Scientist: This site on a Geobacteraceae acylphosphatase asks a binder to cover nonpolar helix surfaces ringed by charges, while also satisfying the polar backbone of a loop and an exposed strand edge.

The target sequence is MPISKRILVKGFVQGVSYRKQTEQVARRLNVKGWVRNVSDGSVEACFEGDEKAVNAVIAWCAFGPKKGRVDEVQILNTAFGSRFSDFSIREDRKAV

The starting minibinder, 70 residues long, is SKEEDEREMKPLVPEAIDFIIEANGYPPNEDELKEMNRLLLEMGMKILSGKVKTLKVPEEVHELKERLAQ

Here is the predicted structure of the unmutated complex.
Amino acid sequence: MPISKRILVKGFVQGVSYRKQTEQVARRLNVKGWVRNVSDGSVEACFEGDEKAVNAVIAWCAFGPKKGRVDEVQILNTAFGSRFSDFSIREDRKAV
Amino acid sequence: SKEEDEREMKPLVPEAIDFIIEANGYPPNEDELKEMNRLLLEMGMKILSGKVKTLKVPEEVHELKERLAQ
Repeated sequence: MPISKRILVKGFVQGVSYRKQTEQVARRLNVKGWVRNVSDGSVEACFEGDEKAVNAVIAWCAFGPKKGRVDEVQILNTAFGSRFSDFSIREDRKAV
Repeated sequence: SKEEDEREMKPLVPEAIDFIIEANGYPPNEDELKEMNRLLLEMGMKILSGKVKTLKVPEEVHELKERLAQ
């Protein structure tokens, strides 16, 4: 059964190809979902797929692109089910 | 089990590492590759455990990235 995890990535993570690389690694590991910038400077993502693959993508998220620096990854939610057919970069979100 | 989870994670960590190298143009030496493997596996295992709500990135990751950029 596929799982999904929603995460928030803090650090110097915007303007450093984070979303592009997230999409690339997610597709490489057959993980579906989305990634987007948040107006407070963080990156938010949701990854759905095989549990080990999802966790490997999140480990990559903690490493991050060469030009960036990741300080922490917050795991906001874990769910079960199959909601996504692809992986996308979504429009930016306003921080609440 | 921890041993079973590690066995299942091991093939996926090299895929993520290959991506890191390809996307960023890193030429790691043998020791740096071992370090990347250890760090990514440790972080992946912490996330998989379900016991961590906030994964704070170890300074070792930042130090390794500095060396890889050289």

Colleague: Nothing here is measured; structures and binding effects alike are computed. Each trial is compared with the current lead, initially that starting design.

Scientist: Tell me what the binder substitutions F19Y and L55V together do to affinity.

Colleague: They lower predicted affinity. Phe19, in the first helix, packs against the target's Gln21, Gln24, Val25, Arg28 and Trp60. Tyrosine hydrogen-bonds to Gln24 but gives up Arg28 and Trp60, perhaps shifting to accommodate its hydroxyl. On the binder's strand, Val55 keeps leucine's backbone bond to target Val73. Either substitution could be responsible.

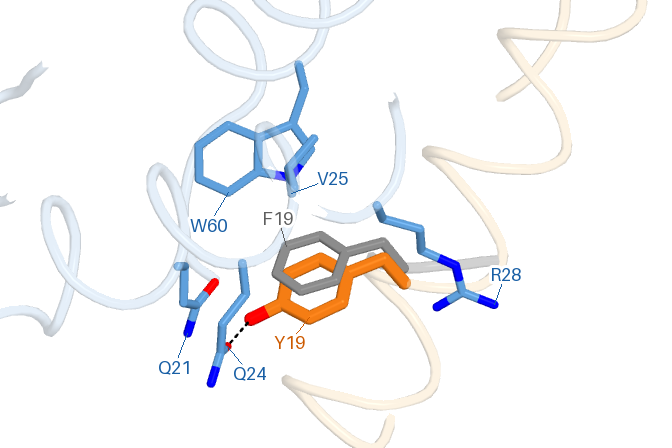
F19Y beside target Gln21, Gln24, Val25, Arg28 and Trp60, with the old side chain gray, the new one orange and target residues blue. These views use one predicted model apiece and draw its polar contacts as dashes; the text counts only contacts that most of the models share.

Scientist: Rate I20V with K65Y: helps, hurts, or neutral?

Colleague: Hurts, in the prediction. Ile20, in the first helix, rests on the target's Trp60 and Phe63, whereas the shorter valine only grazes Trp60. Lys65, in the third helix, hydrogen-bonds to the target backbone at Phe63, Pro65 and Gly68. Tyrosine packs on Phe63 and Lys66 but trades those bonds for one to Gly64. Both losses plausibly matter.

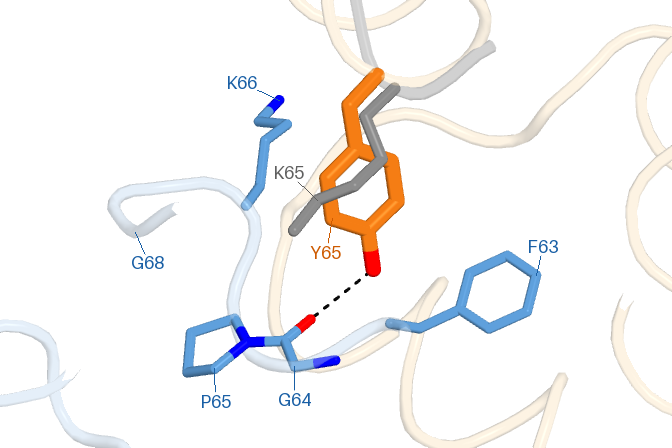
K65Y with target Phe63, Gly64, Pro65, Lys66 and Gly68.

Scientist: Would you expect D5S to loosen the binder's hold?

Colleague: No, the modelled hold is about the same. Asp5, early in the first helix, forms a salt bridge with target Lys52, and serine makes no lasting contact. The bridge may be dispensable because the binder's Glu8 also pairs with that lysine. Asp5 stays.

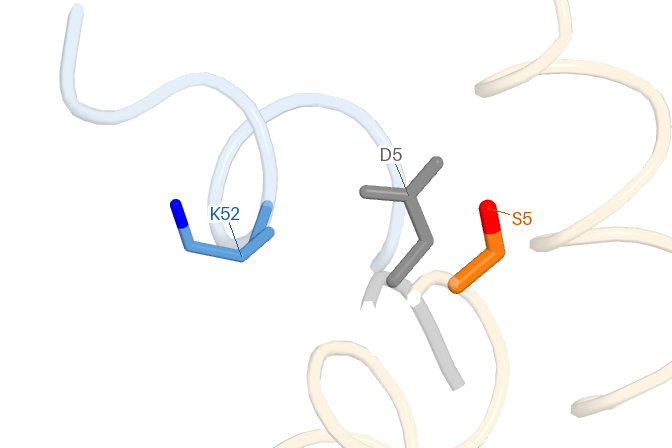
D5S with target Lys52.

Scientist: Will L55R with L68M let the binder engage more strongly?

Colleague: No, less strongly, by prediction. Arg55 preserves the strand's backbone bond to target Val73, and Met68, in the third helix, packs on target Phe63, which leucine only brushed. Elsewhere, binder Glu15 loses its backbone hydrogen bond to target Arg28. Replacing the nonpolar Leu55 with a charge may be costly, but the pair leaves that unresolved.

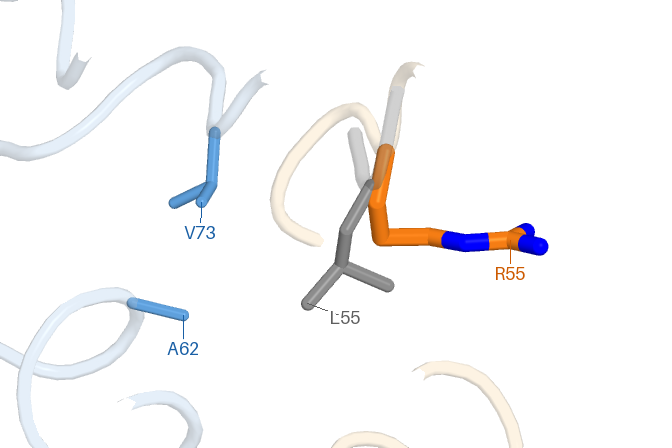
L55R with target Ala62 and Val73.

Scientist: If T54Q were adopted, would it be worth keeping for binding?

Colleague: Not especially; predicted binding barely changes. Thr54, on the strand, packs against target Glu72, while glutamine just skims Glu72, Val73 and Gln74. That packing seems to contribute little, and threonine remains.

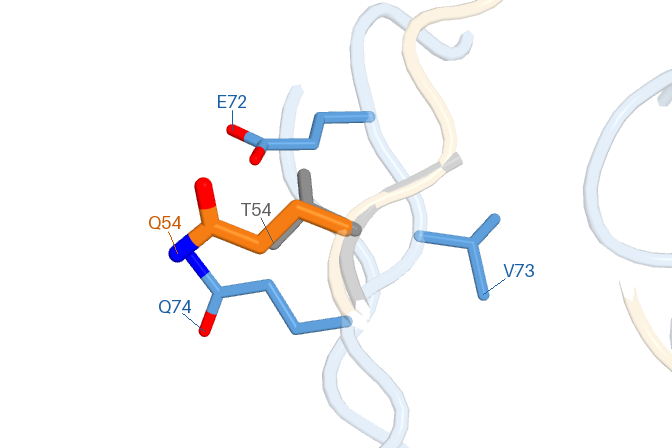
T54Q with target Glu72, Val73 and Gln74.

Scientist: Tell me what V52E does to affinity.

Colleague: It leaves computed affinity essentially unchanged. Position 52 sits in the binder loop before the strand, and both side chains have only glancing contact with target Ile75. A charge is probably tolerated because it lies at the fringe. The current lead stands.

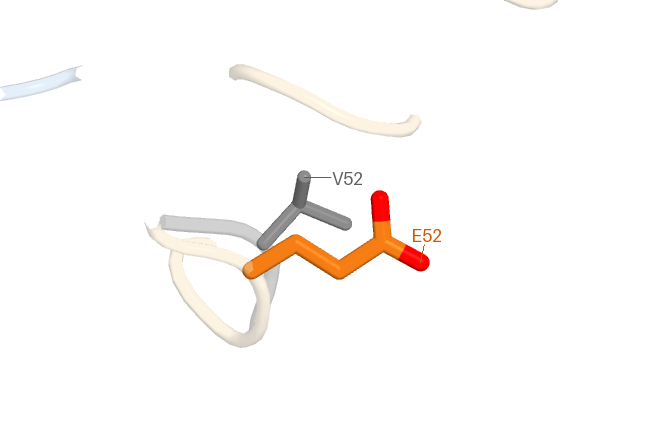
V52E, with no target residue close enough to be drawn.

Scientist: How would you rate E22I with V57I?

Colleague: They are predicted to hurt. Isoleucine at 22, in the first helix, cannot make glutamate's salt bridge to target Arg28. Just past the strand, Ile57 keeps valine's contacts with target Ala62, Val70 and Asp71 and adds Glu72. However, binder Phe19 leaves target Trp60, Glu59 loses its bridge to target Arg69, and His62 loses its bond to the target's Val70 backbone. The missing charge or the extra bulk could be to blame.

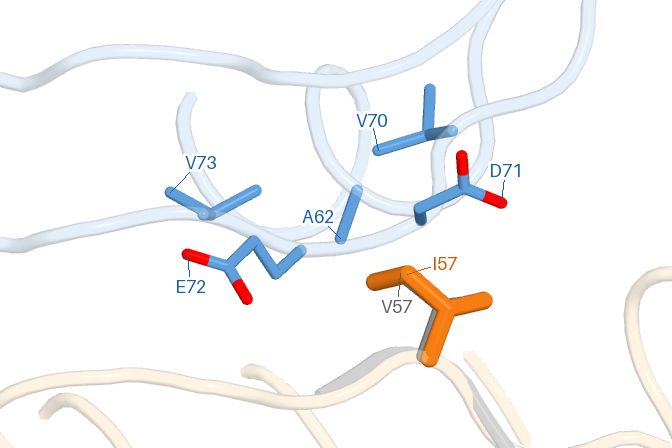
V57I with target Ala62, Val70, Asp71, Glu72 and Val73.

Scientist: Would you expect L64Q with K65L to loosen the hold?

Colleague: Yes, it loosens in the model. In the third helix, Gln64 loses leucine's faint contact with target Phe63. Leu65 still packs on Phe63 but has no amine to donate to the target loop's carbonyls. Both replacements of Lys65 give up its bonding pattern, which suggests it matters, though neither is tested alone.

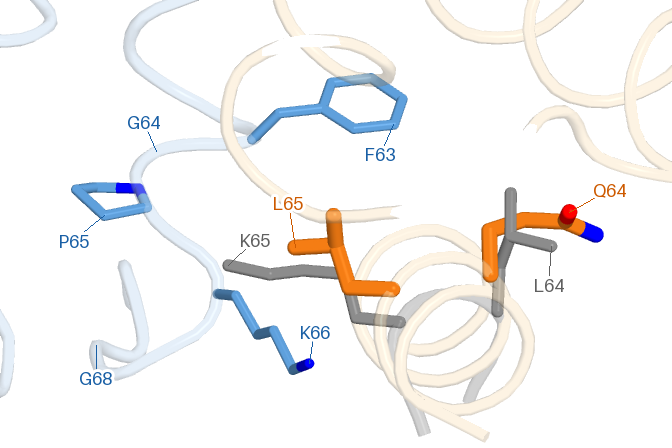
K65L and L64Q with target Phe63, Gly64, Pro65, Lys66 and Gly68.

Scientist: Will L48Q with K56P make the binder engage more strongly?

Colleague: Yes, more strongly, as computed, and this becomes the current lead. Leu48, in the second helix, packs on the target's Glu51, Lys52 and Asn55; glutamine only brushes the latter two. On the strand, Pro56, like lysine, hardly meets target Asp71 and Glu72. The contacts don't explain the gain. Glutamine may suit those polar neighbours, or proline may stiffen the backbone. The binder's Glu15 bond to target Arg28 disappears here too, so it seems inessential.

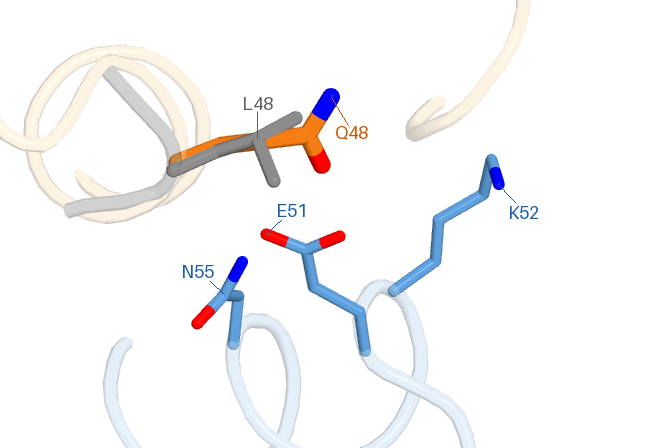
L48Q with target Glu51, Lys52 and Asn55.

Scientist: If P27E were adopted, would it be worth keeping?

Colleague: Yes, predicted binding improves, and it joins the current lead. Position 27 lies in the loop after the binder's first helix, and neither residue has a persistent target contact. Altered loop flexibility or attraction to the target's positive charges might contribute, but no direct interaction accounts for it.

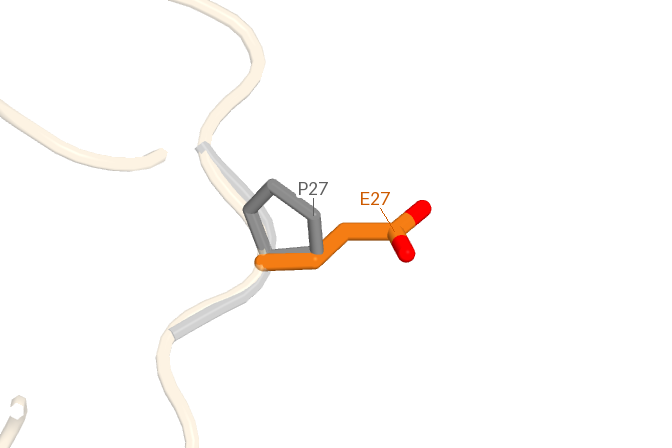
P27E, with no target residue near enough to show.

Scientist: Tell me what N24D with L41Y does to affinity.

Colleague: Predicted affinity stays about level, so neither is kept. At the end of the first helix, Asp24 reproduces asparagine's hydrogen bonds to target Gln21 and the Lys66 backbone, presumably helped by its similar shape. Position 41, in the second helix, stays clear of the target with either side chain.

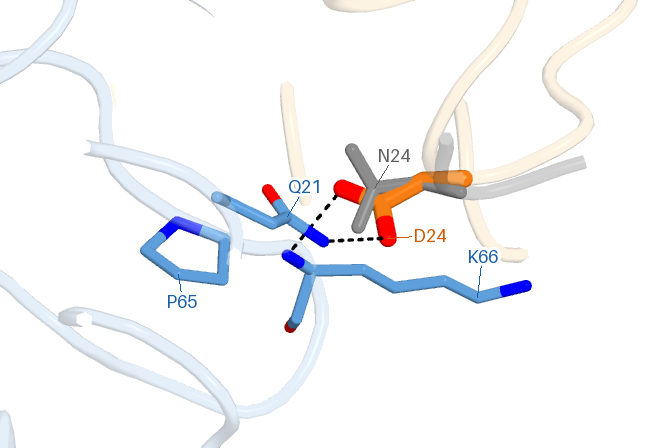
N24D with target Gln21, Pro65 and Lys66.

Scientist: Rate M36W: helps, hurts, or neutral?

Colleague: It hurts predicted binding badly. Met36, in the second helix, scarcely reaches target Phe63, whereas tryptophan packs against it. That added contact doesn't explain the drop. Possibly the large, rigid ring crowds the binder residues already gathered around Phe63.

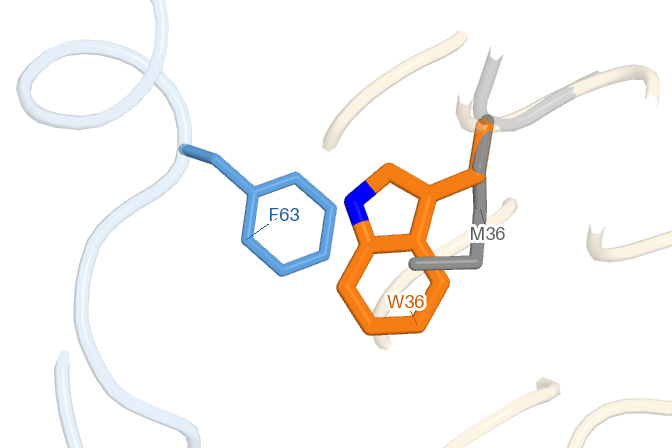
M36W with target Phe63.

Scientist: Would you expect L12A to loosen the hold?

Colleague: No, the expected hold is much the same. Leu12, in the first helix, packs on the target's Lys52, Ala53 and Ala56, which alanine merely grazes. Binder Glu15 gains packing on target Arg28 and Leu29, which might compensate. Leucine stays.

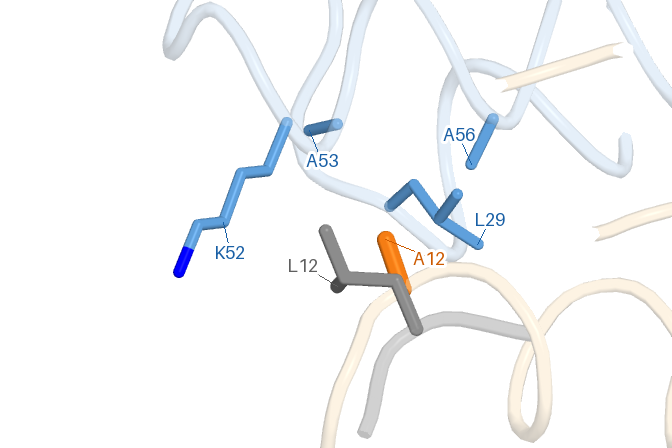
L12A with target Leu29, Lys52, Ala53 and Ala56.

Scientist: Will L55E let the binder engage more strongly?

Colleague: No, the model has it engaging less strongly. The strand's backbone bond to target Val73 survives, but binder Ile47 loses its packing on target Ile75. This time position 55 changes alone. Since valine, arginine and glutamate all appear in poorer designs, I infer that leucine's length and nonpolar character both suit this spot near target Ala62 and Val73.

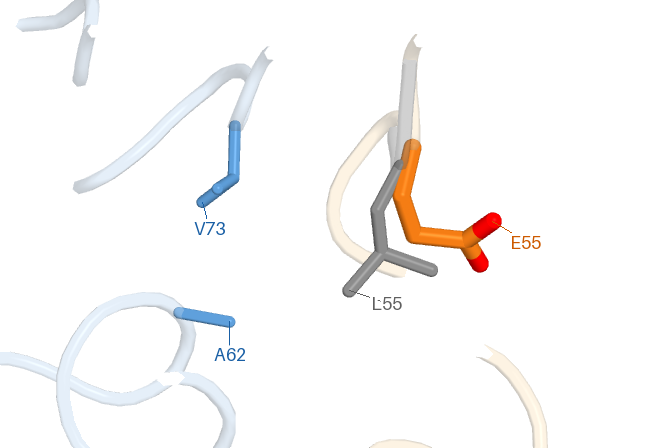
L55E with target Ala62 and Val73.

Scientist: Would A23G be worth keeping if adopted?

Colleague: No, predicted binding declines. Ala23, late in the first helix, sets its methyl against target Gln21, and glycine hardly makes contact. That packing also vanishes in the neutral L12A and N24D/L41Y trials, so glycine's tendency to destabilize helices may be the better explanation.

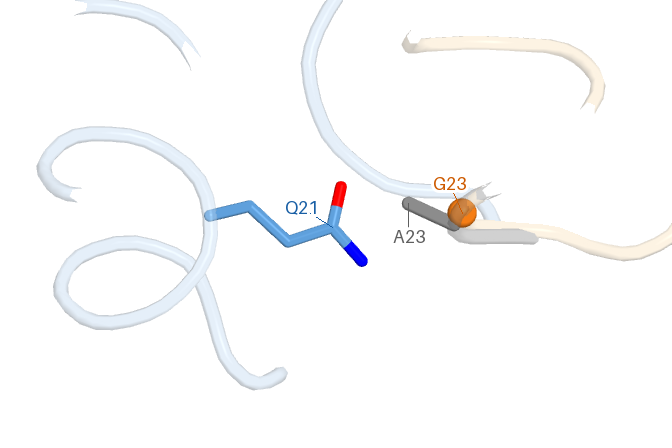
A23G with target Gln21.

Scientist: Tell me what K53R does to affinity.

Colleague: It makes no real difference to computed affinity. This residue, just before the binder's strand, pairs backbone to backbone with target Ile75. Arginine preserves both that bond and the charge, which probably explains the tie. Lysine is retained.

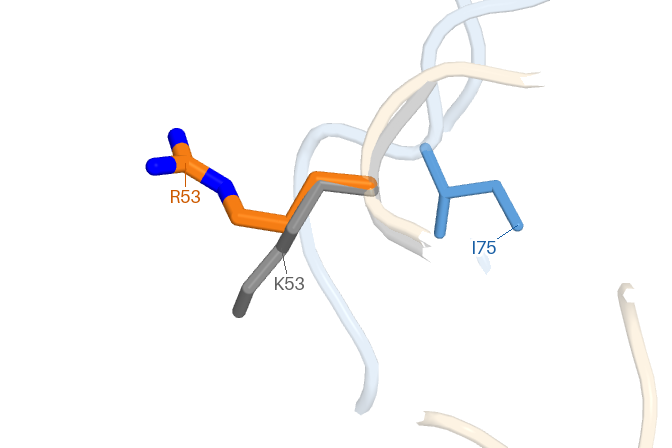
K53R with target Ile75.

Scientist: How do you rate R7F?

Colleague: Neutral in the prediction, and it is not carried forward. Neither side chain at this first-helix position engages the target steadily. Binder Glu15 picks up packing on target Arg28 and Leu29, without evident benefit.

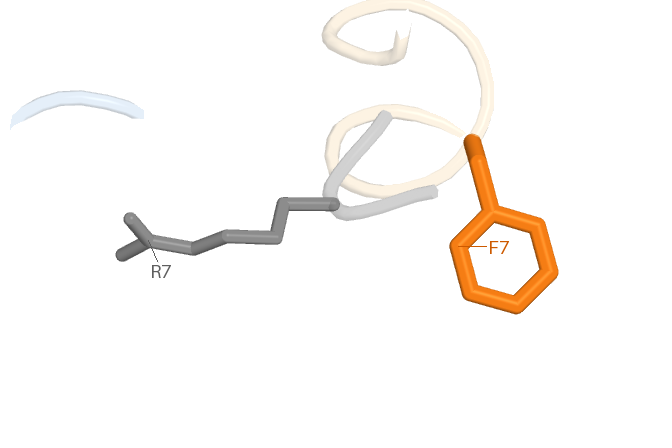
R7F, with the old binder laid onto the new pose and no target residue close enough to be drawn.

Scientist: Would you expect A16L to loosen the hold?

Colleague: No, it tightens the predicted hold and enters the current lead. Ala16, in the first helix, has no steady target contact, while leucine reaches target Ala56. Binder Leu12 loses target Ala53, and Glu15 gains target Leu29. The longer side chain likely fills spare room in a nonpolar patch bordered by the target's Val25, Leu29 and Trp60.

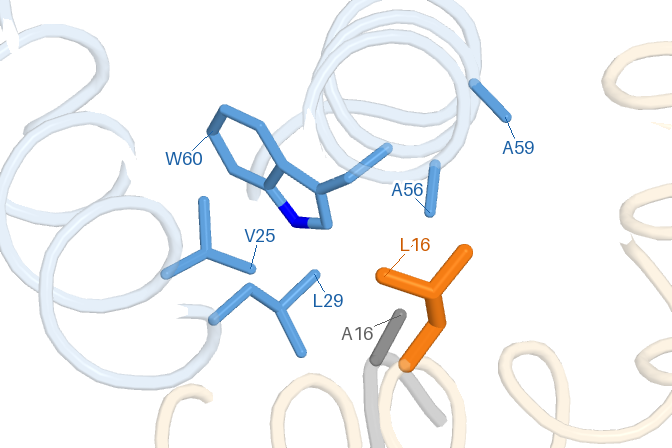
A16L with target Val25, Leu29, Ala56, Ala59 and Trp60.

Scientist: Which design is best overall?

Colleague: That one, carrying A16L, P27E, L48Q and K56P. It is predicted to bind far better than the start, with a confidently modelled interface in which binder Gln48 now hydrogen-bonds to target Asn55.

Its sequence is SKEEDEREMKPLVPELIDFIIEANGYEPNEDELKEMNRLLLEMGMKIQSGKVKTLPVPEEVHELKERLAQ

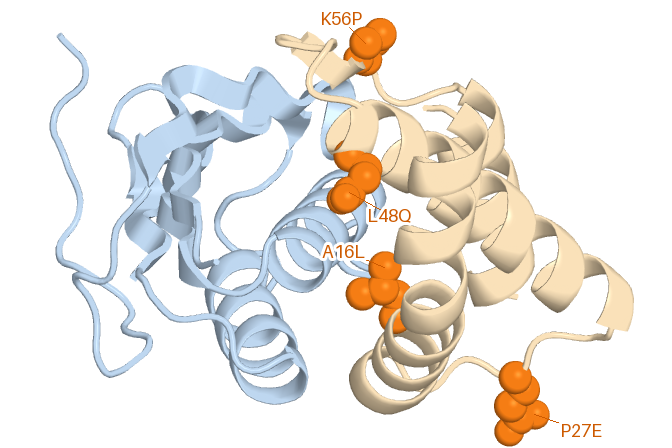
The whole final complex, with the target pale blue, the binder pale orange and side chains that differ from the start as orange spheres.

Scientist: So what does this target want from a binder?

Colleague: The predictions favor nonpolar side chains over the target's Ala56, Val25, Trp60 and Phe63, supplied by the binder's Leu16, Phe19 and Ile20, with Ala23 maintaining the helix. Along the target's edge at Asp71, Val73 and Ile75, they favor backbone pairing through binder positions 57, 55 and 53, keeping leucine at 55.

Around the rim, the preferred design sets Lys65 against the target loop's carbonyls, Glu22 against target Arg28, and Gln48 against target Asn55, and includes Pro56 and Glu27. Support for Phe19, Ile20, Glu22, Gln48, Pro56 and Lys65 comes from paired substitutions, so their individual roles are less certain. Binder positions 5, 7, 12, 52 and 54 tolerate the changes tried.

The predictions argue against glycine at binder position 23, a charge at 55 and, most strongly, tryptophan at 36, where added contact comes with much weaker modelled binding.